# Shaping a nanobody against a DUF7674 protein

The target is a DUF7674 domain-containing protein from Bacteroidota.

Target sequence: MKNKIYDIPKAARYLAFRIPTIKTEILKLSAMRNFAAILQSIINYQHEILSGHKVEQLKVSIQAIGRIYVKGNTHIRYLIRNLYLRAQAFYADRCTNTEWILIQSYVPQKIKLISINLNK

Starting nanobody, numbered sequentially along the chain: QVQLQESGGGLVQAGGSLRLSCTASGRTFSRYSMGWFRQAPGKDREFVAAINWRGTSTDNAGSVKGRFTISRDNAKNTVYLQMNSLKPEDTAVYYCAAILNQFTRDRELYGYWGQGTQVTVSS

Every structure and every change in binding here is predicted, not measured.

## The CDR3 loop

Would L100->M strengthen the binder's grip? No, predicted binding stays roughly where it was, and the starting design remains the current lead. Like leucine, methionine lies against target I43 and forms a backbone hydrogen bond to target Q40. Packing against Q40 disappears, while binder R31 gains a salt bridge to target E48.

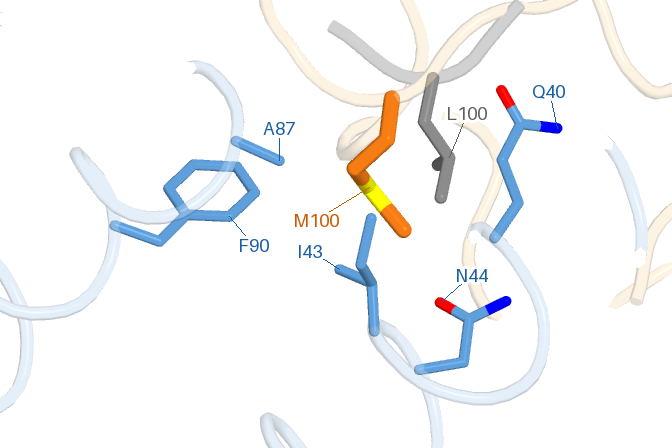
L100->M near target Q40, I43 and N44, with the old side chain gray, the new one orange and target residues blue. In every panel, a dashed line is a polar contact in that particular model; the text goes by what most predictions agree on, which may be fewer bonds.

Does N101->P improve affinity? Yes, predicted affinity improves, and the replacement is kept. Asparagine only grazes target A87 and F90, whereas proline settles against both. Its nonpolar ring plausibly suits this patch and may also stiffen the loop.

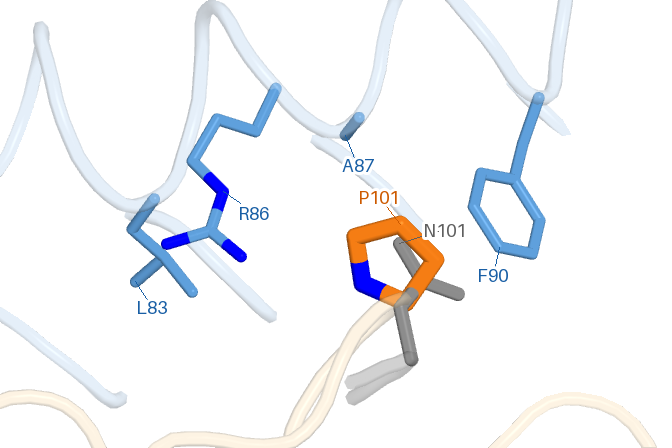
N101->P beside target L83, R86, A87 and F90.

Would a variant with P101->S, Y110->W and G111->Q bind less well than the current lead? Yes, far less well by prediction, and no reliable binding pose emerges. This step removes the proline ring, enlarges a residue skimming target A36 and Q40, and replaces a glycine whose backbone hydrogen-bonds to target N34 and Q40. Any of these could be responsible.

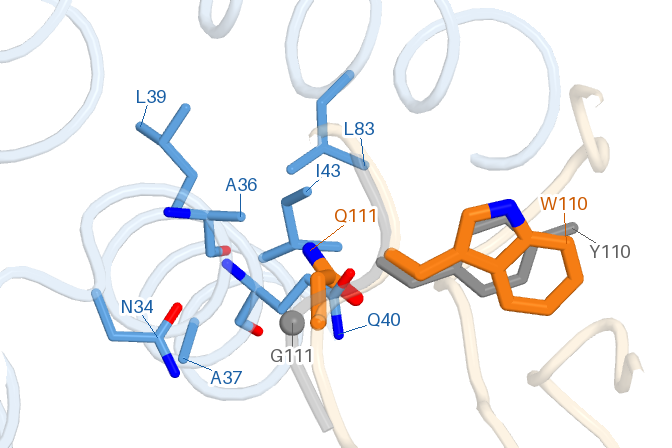
G111->Q and Y110->W, overlaid on the earlier pose, near target N34, A36 and Q40.

Should G111->A alone count as a gain in binding? No, the predicted loss is large, with no dependable pose. Alanine adds only a methyl group, which suggests that the backbone's approach to target N34 and Q40 needs glycine's small size or flexibility.

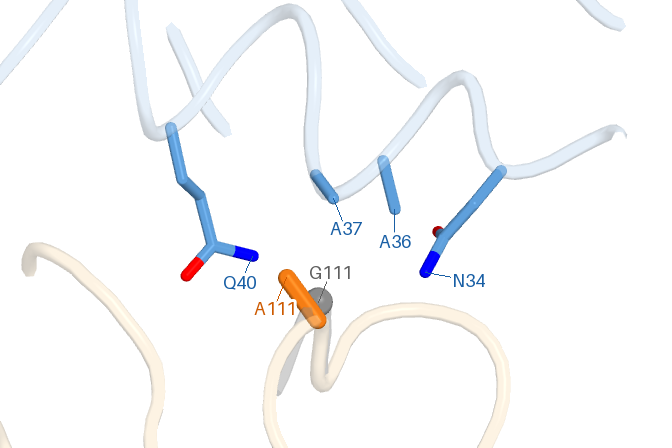
G111->A beside target N34, A36, A37 and Q40.

Is the binder worse after Q102->F and E108->R? No, it is predicted to bind better and becomes the current lead. Q102 has no stable contact going into this step, while phenylalanine rests against target L83, R86 and A87. Position 108 trades a hydrogen bond to target H75 for a hydrogen bond and packing with target Y78, though binder L109 loses contact with target L79. Either replacement could help by burying more surface.

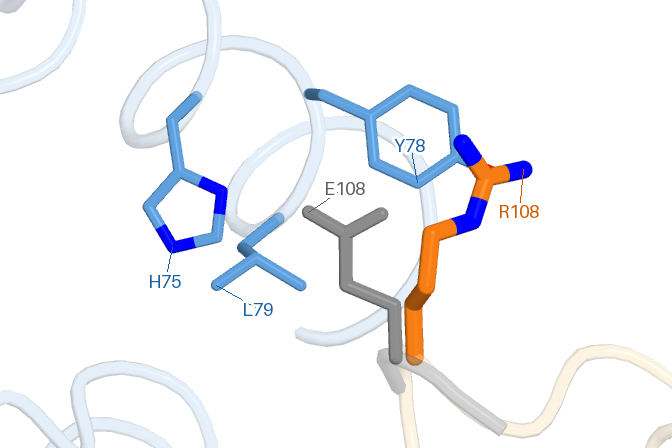
E108->R near target H75, Y78 and L79.

## CDR1 and CDR2

Do Y32->D and W53->R leave binding better or worse? Better, by prediction, and both carry forward. Position 32 gives up a faint contact with target Q40. Position 53 stops packing against target F90 and puts a positive charge near target R94, which would normally repel it. These contacts do not explain the gain.

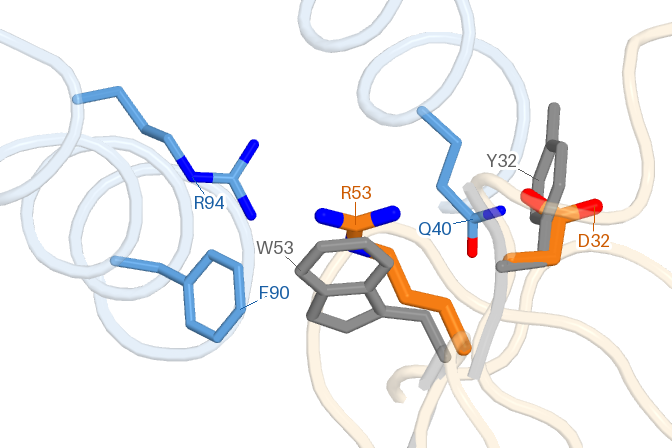
W53->R and Y32->D with target Q40, F90 and R94.

## Along CDR3 and out to CDR1

Would D106->T tighten the grip? No, the predicted grip weakens greatly, and the binder sits differently. Aspartate hydrogen-bonds to target Y78, while threonine finds no lasting partner. The carboxylate, a good acceptor for a tyrosine hydroxyl, may help position the loop.

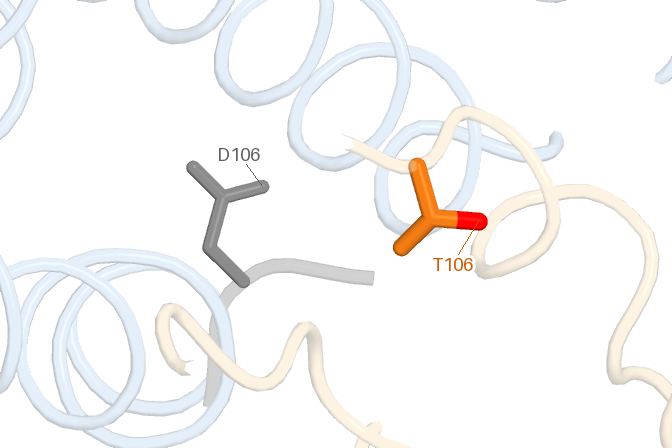
D106->T, with the old binder overlaid on the new pose and no target residue near enough to draw.

Can you tell whether I99->L, L100->Y and Y112->N improve affinity? They do, by prediction, and this becomes the current lead. Y100 keeps leucine's contact with target I43, exchanges target N44 for H47, and hydrogen-bonds to target Y91 and, through its backbone, Q40. Meanwhile, position 99 loosens against target Q40 and L83, and position 112 lets go of target A37 and Q40. Tyrosine's ring and hydroxyl offer a plausible explanation, but this step cannot separate the three replacements.

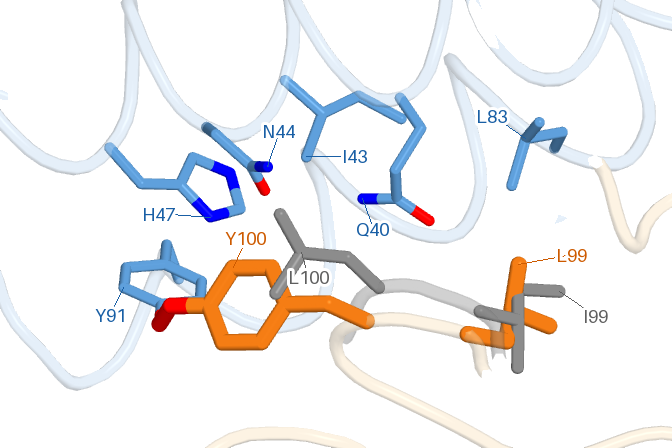
L100->Y and I99->L among target Q40, I43, H47, L83 and Y91.

Would a variant with R27->P and Y110->T bind less well? Yes, predicted binding falls sharply, leaving no convincing pose. R27 has no regular target partner and Y110 merely brushes target A36, so the contacts explain little. Either replacement might disturb a loop's shape.

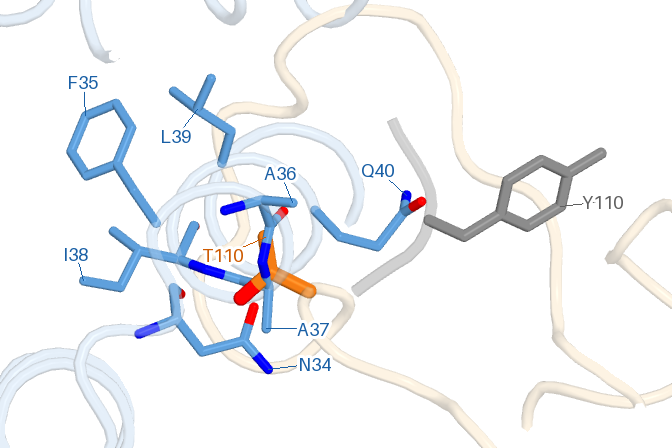
Y110->T, overlaid on the earlier pose, near target N34, A36 and Q40.

Should L99->F, F102->V and Y110->K together be considered a gain? No, they bring a large predicted loss and an uncertain pose. F102 in the current lead spans target L83, R86, A87 and F90, probably too much surface for valine. Extra bulk at 99 or a charge at 110 could also contribute.

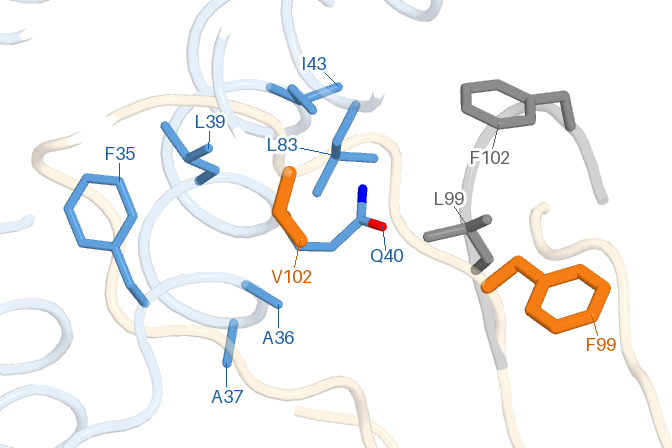
F102->V and L99->F, overlaid on the earlier pose, near target Q40, I43 and L83.

Is the binder worse after F102->T alone? Yes, it is predicted to bind far worse. Threonine hydrogen-bonds to target R86 and still touches F90, but loses the packing against L83, R86 and A87. A polar bond apparently cannot make up for the ring's broad coverage.

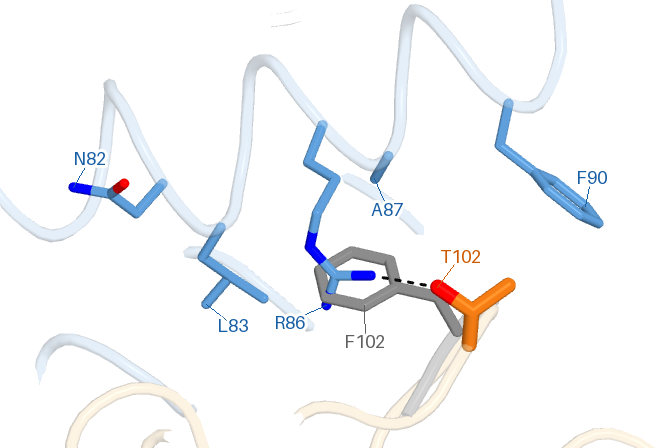
F102->T beside target L83, R86, A87 and F90.

Do Y100->F, D106->Y and Y110->D leave binding better or worse? Much worse, as computed, with no trustworthy pose. The step removes the hydroxyl suited to bonding with target Y91 and the carboxylate that bonds to target Y78, and introduces a charge where tyrosine grazes target A36. Their separate costs are unknown.

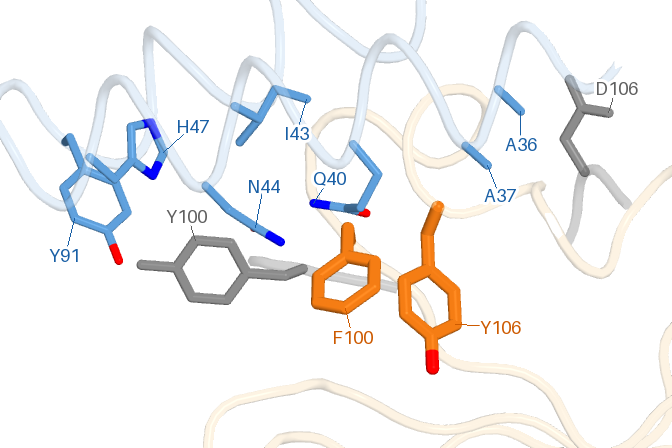
Y100->F and D106->Y, overlaid on the earlier pose, with target I43, H47 and Y91.

Would L99->Y strengthen the binder's hold? No, the modelled hold is far weaker, and the pose is unreliable. Leucine only skims target Q40 and L83, so lost contacts seem an insufficient reason. A bulky aromatic ring may not fit here.

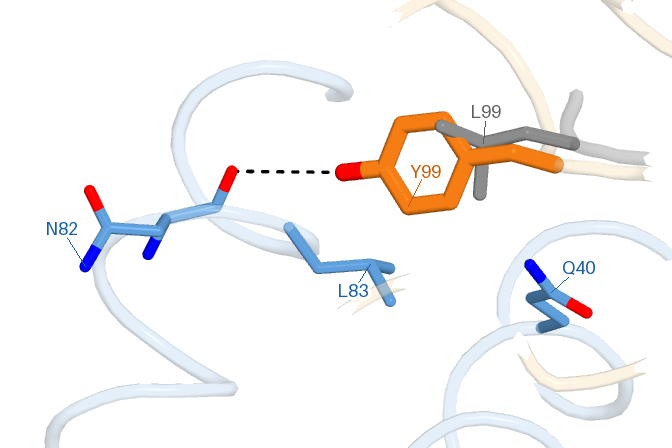
L99->Y near target Q40, N82 and L83.

Does R27->N improve affinity? No, predicted affinity is steady, and the current lead keeps arginine. Neither side chain holds a contact with the target, consistent with a neutral change.

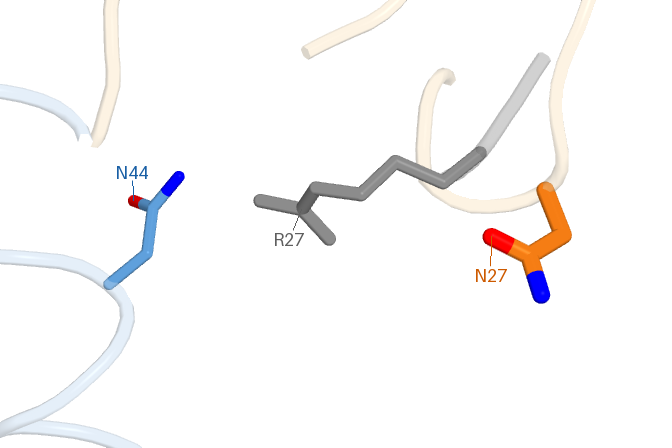
R27->N with target N44.

Would the P101->I variant bind less well than the current lead? Yes, it is expected to bind far less well. Isoleucine keeps target F90 but loses A87, although binder L99 gains packing against target L83. Being nonpolar seems insufficient here, and proline's compact shape or backbone constraint probably matters.

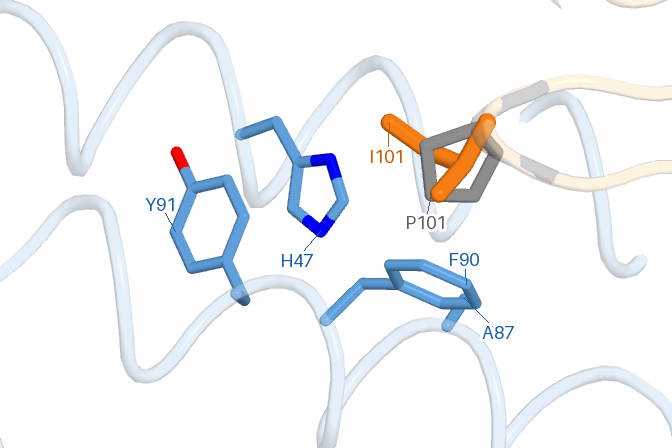
P101->I beside target A87, F90 and Y91.

Should Y100->V with L109->Y count as a gain? No, predicted binding drops steeply, with no clear pose. Valine is probably too short to cover target I43 and H47, and has no hydroxyl for target Y91. Tyrosine at 109 may also crowd the spot where leucine meets target Y78 and N82.

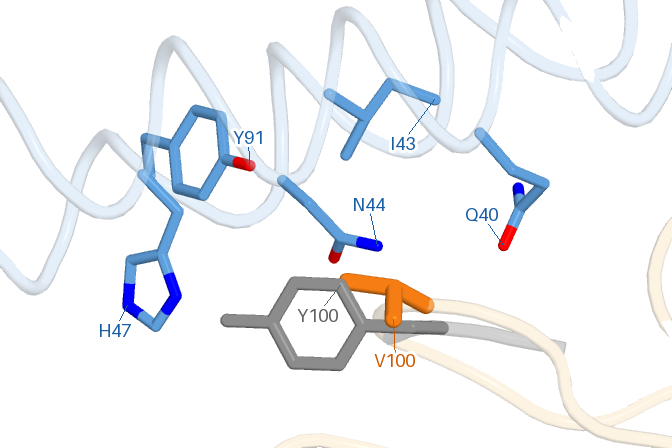
Y100->V among target Q40, I43, H47 and Y91.

## The whole interface

The best design emerges from the eighth step and is predicted to bind far better than the start. It carries Y32->D, W53->R, I99->L, L100->Y, N101->P, Q102->F, E108->R and Y112->N.

Final sequence: QVQLQESGGGLVQAGGSLRLSCTASGRTFSRDSMGWFRQAPGKDREFVAAINRRGTSTDNAGSVKGRFTISRDNAKNTVYLQMNSLKPEDTAVYYCAALYPFFTRDRRLYGNWGQGTQVTVSS

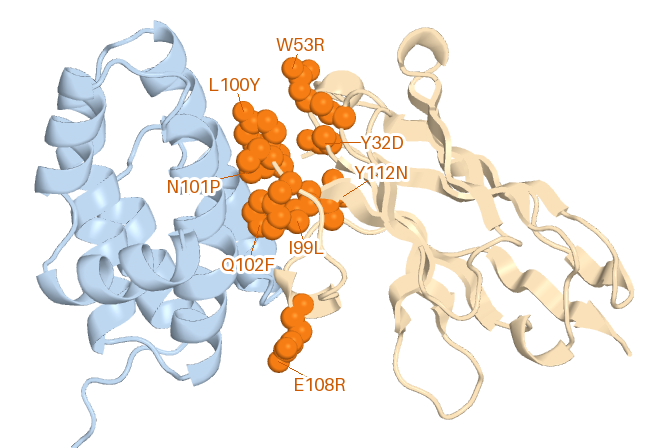
The final complex, with the target pale blue, the binder pale orange and side chains that differ from the start as orange spheres.

What does this target want from a binder? The predictions favor an interface carried by CDR3. Tyrosine at 100 offers a ring to target I43 and H47 and a hydrogen bond to Y91. Proline at 101 fits against target A87 and F90, and phenylalanine at 102 spreads along the target helix from L83 to F90. Around target Y78, the favored design uses aspartate at 106 and arginine at 108 for hydrogen bonds, with leucine at 109 for packing. Glycine at 111 presents its backbone to target N34.

Single replacements predict heavy costs for tyrosine at 99, isoleucine at 101, threonine at 102 or 106, and even alanine at 111. Keeping binder Y110 also looks prudent: every variant that replaces it has far worse predicted binding, though none changes it alone.